# Mutating a nanobody against an anthozoan UPF0728 protein

A tyrosine on a loop, far along the chain from the rest of the binding site, stood out on UPF0728 protein v1g117062 from Anthozoa. The target offered it to a nanobody alongside strand, helix and other loop residues.

Target sequence: MVKHKVTVMFGPYVSCGILQYKTARLEGLQELLLSDGHSVEFEKTEDRDDVELVVHGEIVFRCKIQDLQYGGDGKLDPTCHRALEAVQKAY

Starting nanobody: QVQLQESGGGLVQPGGSLRLSCAASGSSFSKLDLGWYRQAPGKQRELVAAISTLGFPDYADSVKGRFTISRDNAKNTVYLQMNSLKPEDTAVYYCTADDERYDEEYWGQGTQVTVSS

The two are predicted to dock like this:
């Protein structure tokens, strides 16, 4: 299987009434990608609510941060598995 | 439940430095977003710095480049390094923790920072 450097671009979202860059919903995604042998880097964007996975300069997966479950290793999160599949199918 | 205890406040001259610490008790420290707020007399509380569960910091414009927030999950502690202090930084500084999973917010009792000649 090809192993990639994955850049996870994420925007701020409203939590407790304040627009902030929070990462609790990204933990499962990170763990699942790492467990499959990829490297993961995070980059902030101004695109509110957005999560984009970039491989080789191309977006291979996009979702809203609210689609991701809090914490864990991502194994029970369907959105994390869709993201992993997209990364695995990248060049 | 999370309990927060600040330390490290005090009197410092302009241009000086202080390091605030906040010890957390309770479980799940690594799952908390952490922050520092301050309140000067006659003013509303304002966010100074925040640090996410994965360690991504954010700062108020008034402190960018002078203050650094950090966390040590092994010690259940969040820090605020304050450099190049100005009289307008004088305030009570509060440690905060936010558990987004349960929409719960926790506050410390505050520590006084006074910047004066």
């Amino acid at each position: 299987m090809v192993k990639h450097k994955v850049t996870v671009m994420f925007g701020p979202y409203v939590s407790c009434g304040i627009l902030q860059y929070k990462t609790a919903r990204l933990e499962g995604l990170q763990e699942l990608l790492l467990s499959d042998g990829h490297s993961v880097e995070f980059e902030k964007t101004e695109d509110r609510d957005d999560v984009e996975l970039v491989v080789h300069g191309e977006i291979v997966f996009r979702c809203k941060i609210q689609d991701l479950q809090y914490g864990g290793d991502g194994k029970l999160d369907p959105t994390c598995h869709r993201a992993l599949e997209a990364v695995q199918k990248a060049y | 439940q999370v309990q927060l205890q600040e330390s490290g406040g005090g009197l410092v001259q302009p241009g000086g430095s202080l390091r605030l610490s906040c010890a957390a008790s309770g479980s799940s420290f690594s799952k908390l977003d952490l922050g520092w707020y301050r309140q000067a007399p006659g003013k509303q509380r304002e966010l100074v710095a925040a640090i996410s569960t994965l360690g991504f910091p954010d700062y108020a414009d008034s402190v960018k480049g002078r203050f650094t927030i950090s966390r040590d999950n092994a010690k259940n502690t969040v820090y605020l390094q304050m450099n190049s202090l100005k009289p307008e930084d004088t305030a009570v500084y509060y440690c905060t923790a936010d558990d987004e999973r349960y929409d719960e917010e926790y506050w410390g009792q505050g520590t006084q920072v006074t910047v004066s000649s």

Every structure and binding outcome here was computed, and none was measured. Numbering runs sequentially along each chain, without an antibody numbering scheme. Each round applied two nanobody mutations to the running best, initially the starting design.

## Round 1: L to I at position 54, D to N at position 103

In CDR2, L54 lay against target T23 and F42, its backbone hydrogen bonding to T23. In CDR3, D103 grazed target C16.

With these mutations, predicted binding was much looser. No reliable pose emerged. Isoleucine branches closer to the backbone than leucine and may have fitted poorly beside T23.

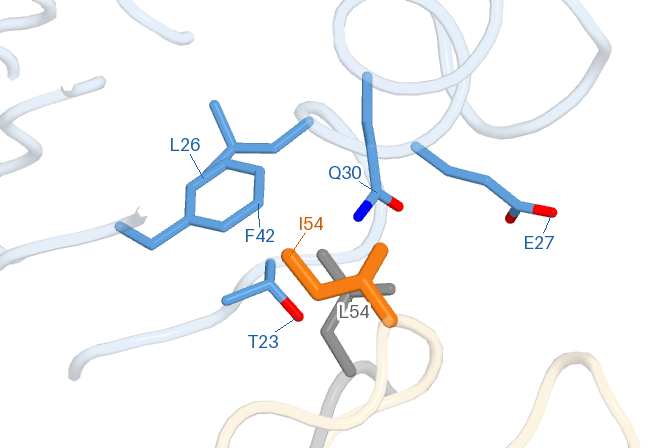
L to I at position 54 near target T23 and F42, with the old side chain gray, the new one orange and target residues blue. Each close-up shows one of several predicted models, with close polar atoms joined by dashes; the text goes by what most predictions agree on, which may be fewer bonds.

## Round 2: K to R at position 31, L to V at position 54

K31, in CDR1, formed a salt bridge with target E27, while L54 touched target T23 and F42.

The predicted result was a setback, and the pose was uncertain. Arginine preserved the charge, so suspicion fell on valine, which shares isoleucine's early branch.

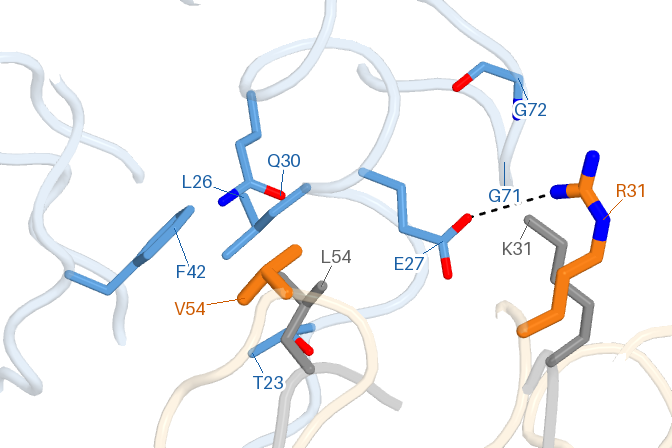
K to R at position 31 and L to V at position 54, near target T23, E27 and F42.

## Round 3: T to P at position 53, D to F at position 58

T53 hydrogen bonded to target T23, E27 and the A24 backbone. D58 paired with the charge of target K44.

Introduced together, the mutations were a large setback for predicted binding. The nanobody could not be placed with confidence, plausibly because proline has no hydroxyl and phenylalanine no charge.

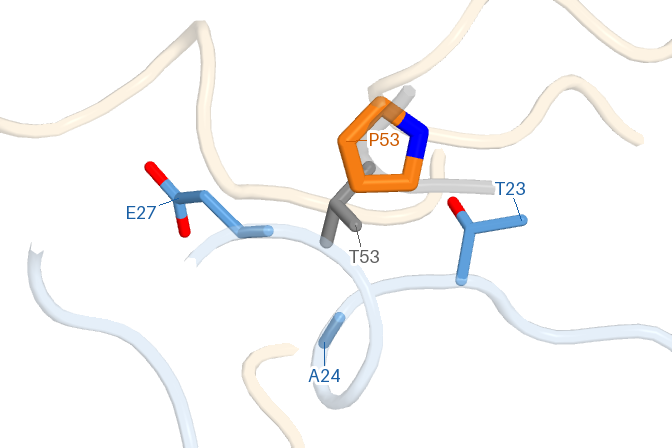
T to P at position 53, near target T23, A24 and E27.

## Round 4: D to S at position 98, R to Y at position 101

D98 made a salt bridge with target K22, and R101 rested on target Y70.

Predicted binding held about level, and the running best stayed. S98 only brushed K22, Y101 still met Y70, and nanobody F56 lost contact with target K44. The salt bridge seemed dispensable, unless the tyrosine compensated for it.

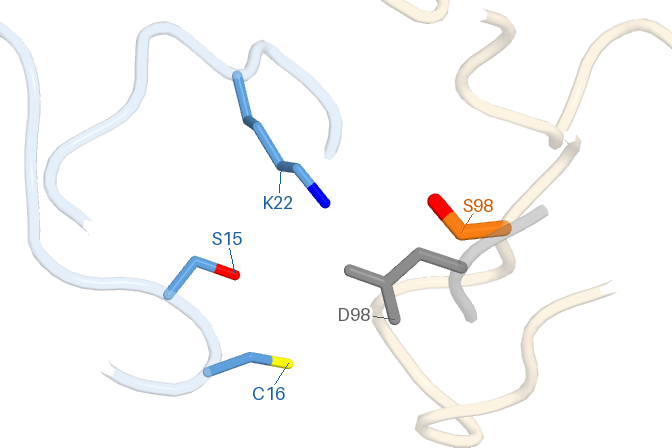
D to S at position 98, near target S15, C16 and K22.

## Round 5: S to A at position 52, F to I at position 56

S52 touched and hydrogen bonded to target T23. F56 covered target F10, F42 and K44.

Under these mutations, predicted affinity went up sharply, and the variant became the running best. A52 gave up the hydrogen bond but nestled against K22 and T23, while I56 kept all three partners and added T23. Smaller nonpolar side chains may have seated CDR2 better, though neither mutation was tested alone.

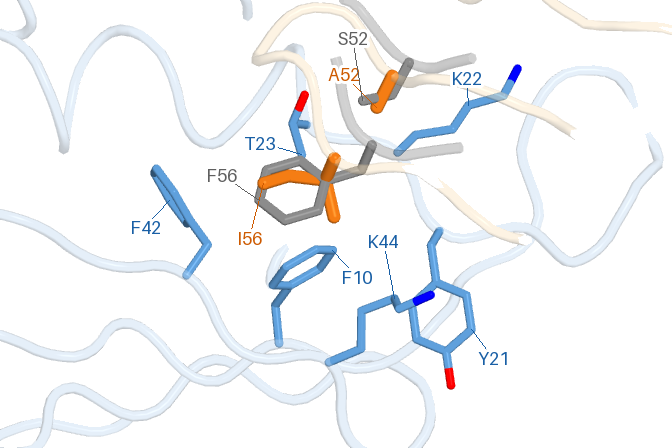
S to A at position 52 and F to I at position 56, near target F10, K22, T23, F42 and K44.

## Round 6: I to R at position 56, D to N at position 103

I56 contacted target F10, T23, F42 and K44, and D103 now leaned on target C16.

With this pair, modelled binding was far looser, and the pose changed. R56 still touched F42 but hydrogen bonded to T23, Q30 and, through its backbone, E27. N103 had no stable partner. A positive charge probably suited the aromatic patch beside K44 poorly.

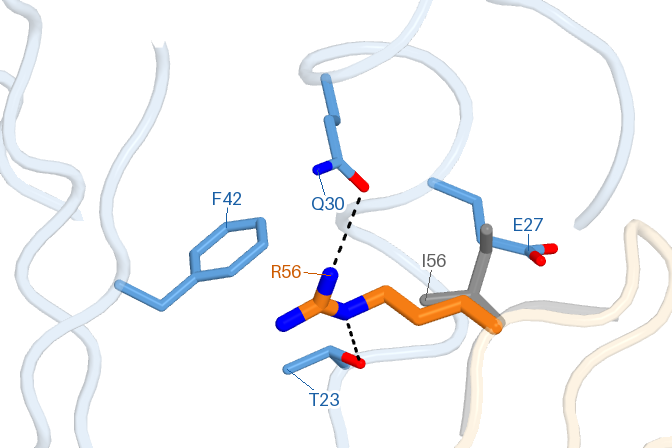
I to R at position 56 near target T23, E27, Q30 and F42, with the old binder laid onto the new pose.

## Round 7: D to L at position 98, E to D at position 100

D98 paired with target K22. E100 touched and hydrogen bonded to target Y13, S15 and Y70.

The predicted result was an improvement, and both mutations were carried forward. L98 met target I18, and D100 kept all three hydrogen bonds while adding a backbone bond to Y70. Nanobody Y37 gained a hydrogen bond to target Q20, and D103 gained one to the target C16 backbone.

The shorter acid may have drawn CDR3 closer. The gain came even though D98 and nanobody D33 both lost their salt bridges to K22, and I56 left target T23.

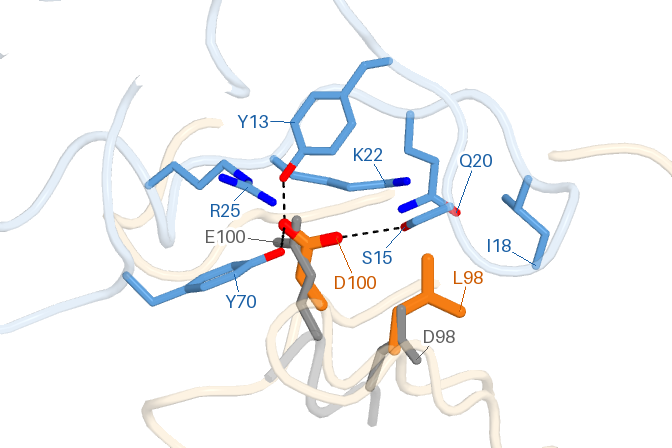
D to L at position 98 and E to D at position 100, near target Y13, S15, I18, K22 and Y70.

## Round 8: I to F at position 56, D to Y at position 100

I56 sat on target F10, F42 and K44, while D100 bonded to target Y13, S15 and Y70.

In this nanobody, the pair was a major setback for predicted binding, with no dependable pose. F56 had been accommodated earlier, which suggested that a bulky ring could not replace the acid at position 100.

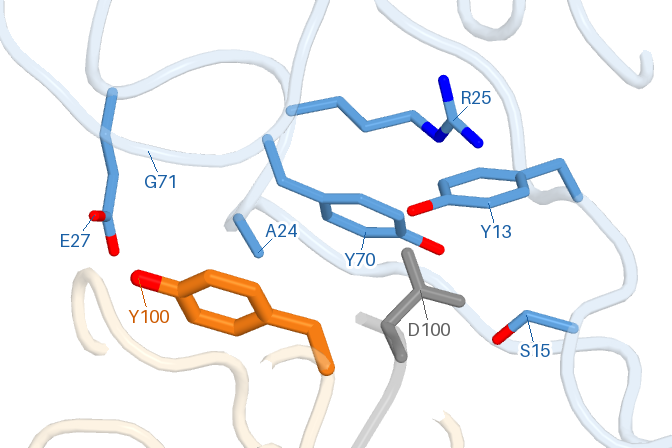
D to Y at position 100, near target Y13, S15 and Y70.

## Round 9: A to H at position 50, R to K at position 101

A50 scarcely reached target Q20, and R101 lay against target Y70.

Predicted binding improved, giving a new running best. H50 packed against Q20 and K101 stayed on Y70, although nanobody Y37 lost its bond to Q20 and L98 left target I18. Histidine may have filled spare room, but its contribution could not be separated from lysine's.

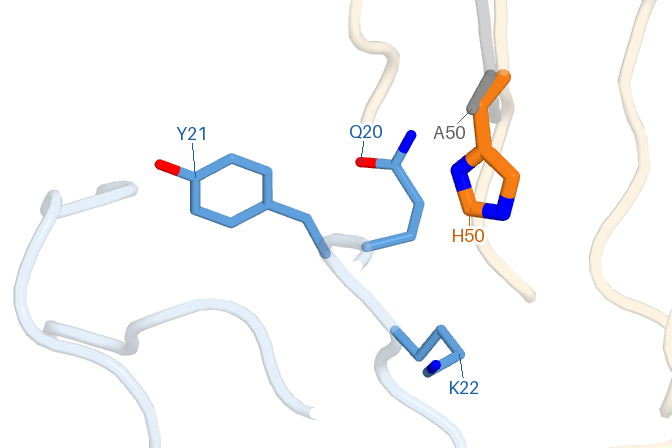
A to H at position 50, near target Q20, Y21 and K22.

## Round 10: A to D at position 52, K to R at position 101

A52 fitted against target K22 and T23, and K101 against target Y70.

Under these mutations, predicted affinity dropped steeply and the pose became unreliable. Earlier designs had tolerated R101, so aspartate was the likelier problem. Burying its charge in a tight space could be costly even near a lysine.

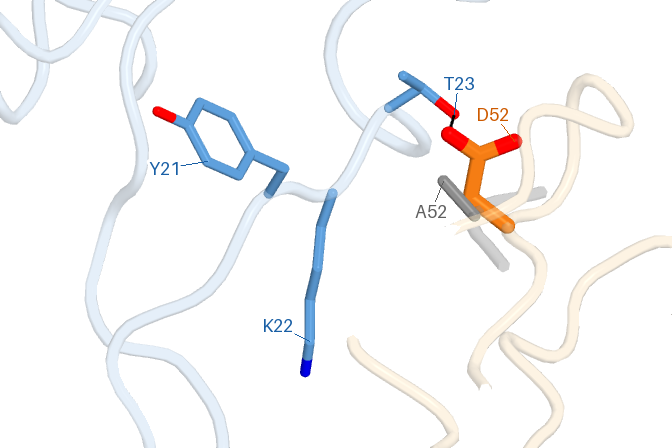
A to D at position 52, near target Y21, K22 and T23.

## Round 11: D to T at position 58, D to W at position 100

D58 touched target Q20 and Y21 and formed a salt bridge with target K44. D100 bonded to target Y13, S15 and Y70.

With both acids replaced, computed binding was much looser, and no convincing pose remained. Losing either set of polar contacts could have explained it.

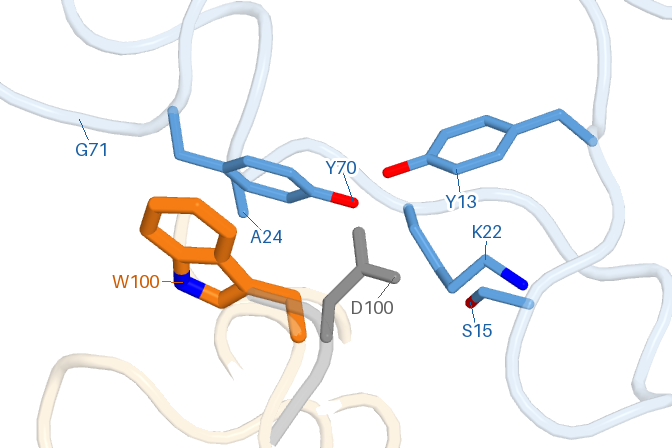
D to W at position 100 near target Y13, S15 and Y70, with the variant laid onto the earlier pose.

## Round 12: L to V at position 54, D to R at position 100

L54 now spanned target T23, L26, E27 and F42. D100 retained its bonds to target Y13, S15 and Y70.

The predicted result was a large setback, without a trustworthy pose. Valine probably lacked leucine's reach, and arginine put a long hydrogen bond donor where a short acceptor had been.

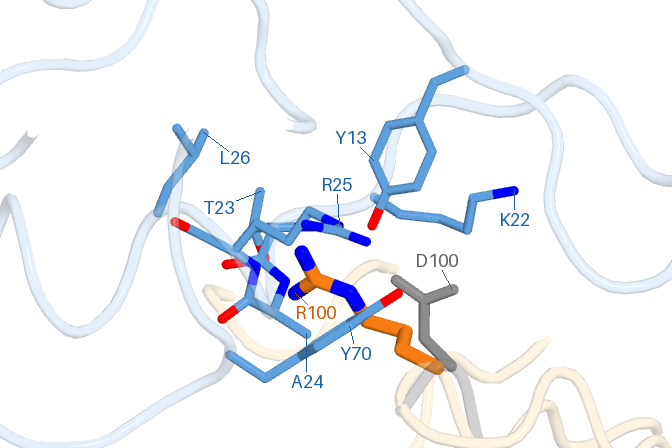
D to R at position 100 near target Y13, K22 and Y70, with the variant laid onto the earlier pose.

## Round 13: H to S at position 50, D to F at position 103

H50 rested on target Q20. D103 touched target C16 and hydrogen bonded to its backbone.

Introduced here, the mutations were a setback for predicted binding. S50 and F103 kept the same neighbors, but the hydrogen bond disappeared. That loss, or less bulk against Q20, may have been responsible.

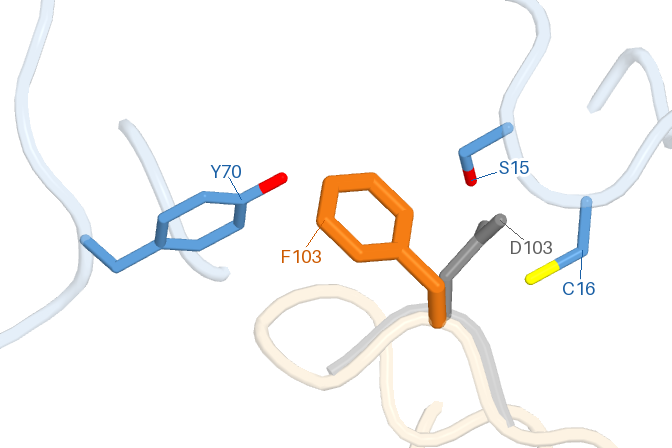
D to F at position 103, near target S15, C16 and Y70.

## Round 14: D to Y at position 33, L to Y at position 98

D33 lay against target K22, and L98 now contacted target C16.

Predicted binding worsened greatly, leaving the placement in doubt. Two large rings may have crowded this target loop.

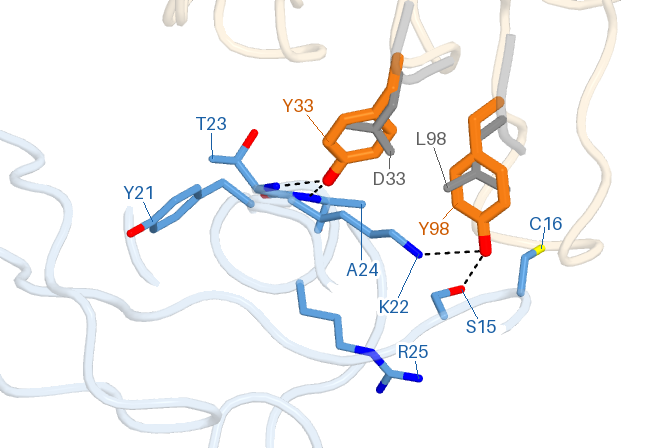
D to Y at position 33 and L to Y at position 98, near target C16 and K22.

## Round 15: D to N at position 33, D to P at position 58

D33 touched target K22, while D58 met target Q20, Y21 and K44.

Under this pair, predicted affinity fell far, and no firm pose was found. Both mutations removed a negative charge near a target lysine, and proline may also have strained the backbone.

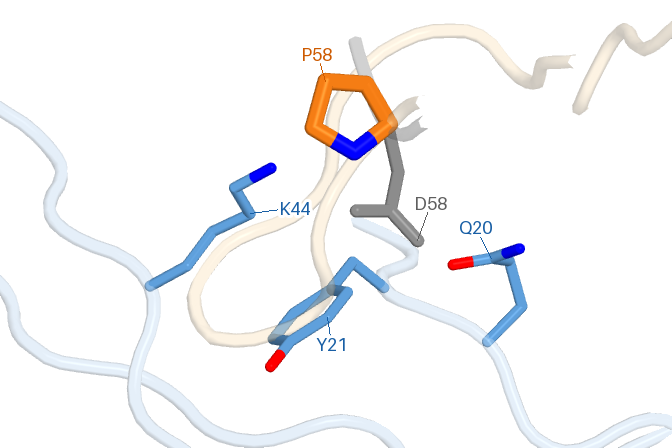
D to P at position 58 near target Q20, Y21 and K44, with the variant laid onto the earlier pose.

## Round 16: H to A at position 50, D to F at position 100

H50 contacted target Q20, and D100 bonded to target Y13, S15 and Y70.

With these mutations, modelled binding was far looser. A50 hardly reached Q20, nanobody Y37 regained its bond there, and L98 shifted from target C16 back to I18. F100 touched target S15, K22, A24 and Y70 but made no hydrogen bonds. Packing apparently could not replace them, although undoing H50 may have contributed.

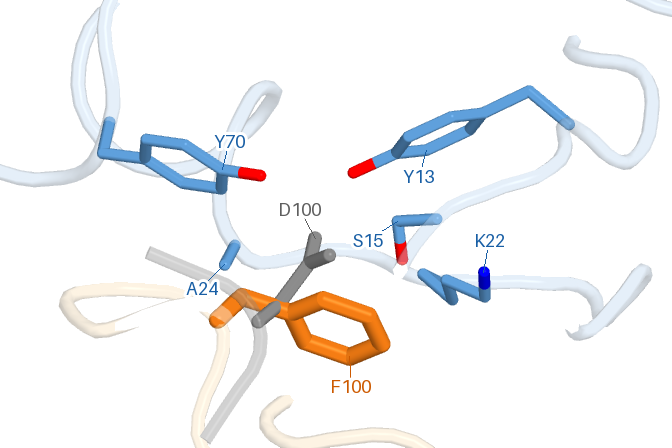
D to F at position 100, near target Y13, S15, K22, A24 and Y70.

## Round 17: D to L at position 33, T to V at position 53

D33 sat against target K22. T53 hydrogen bonded to target T23, E27 and the A24 backbone.

The predicted result was a severe setback, with the pose unresolved. Valine mimics threonine's shape without its hydroxyl, so lost hydrogen bonds were a plausible cause, as was the missing charge at position 33.

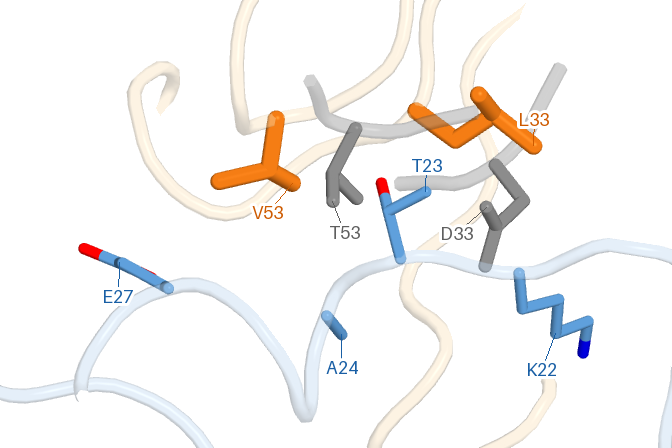
D to L at position 33 and T to V at position 53, near target K22, T23, A24 and E27.

## What this target wants from a binder

The best design came from round 9 and also carried the mutations of rounds 5 and 7. Its modelled interface was confident, and its predicted binding was far better than that of the starting nanobody.

Final nanobody: QVQLQESGGGLVQPGGSLRLSCAASGSSFSKLDLGWYRQAPGKQRELVAHIATLGIPDYADSVKGRFTISRDNAKNTVYLQMNSLKPEDTAVYYCTALDDKYDEEYWGQGTQVTVSS

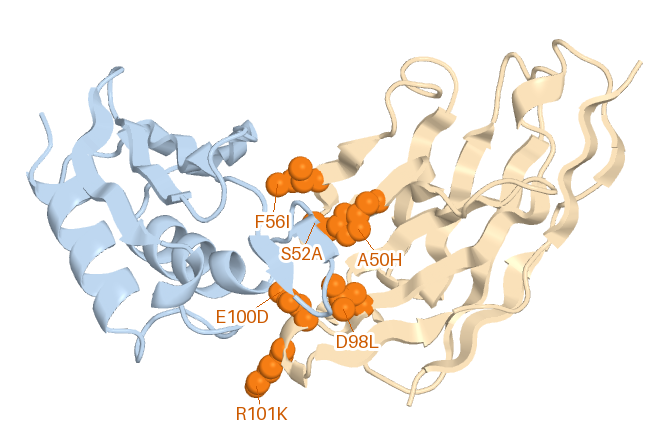
The final complex, with the target pale blue, the binder pale orange and the mutated side chains as orange spheres.

Because mutations came in pairs, preferences at single positions remained inferences. In CDR2, the predictions favored a small A52 against target K22 and T23, the hydroxyl of T53 near target T23 and E27, and nonpolar L54 and I56 around target F42. The backbone of P57 and the acid of D58 held target K44, while H50 covered target Q20.

In CDR3, they favored a short acid at position 100 for target Y13, S15 and Y70, with L98 and D103 beside target C16. Position 101 seemed more permissive, since lysine, arginine and tyrosine all reached Y70. In CDR1, D33 was best retained beside target K22, even without a salt bridge.

The predictions argued against aromatic or positive side chains at position 100, early branching at 54, aspartate at 52 and arginine at 56. They also disfavored every variant that removed the hydroxyl at 53 or the acid at 33, 58 or 103.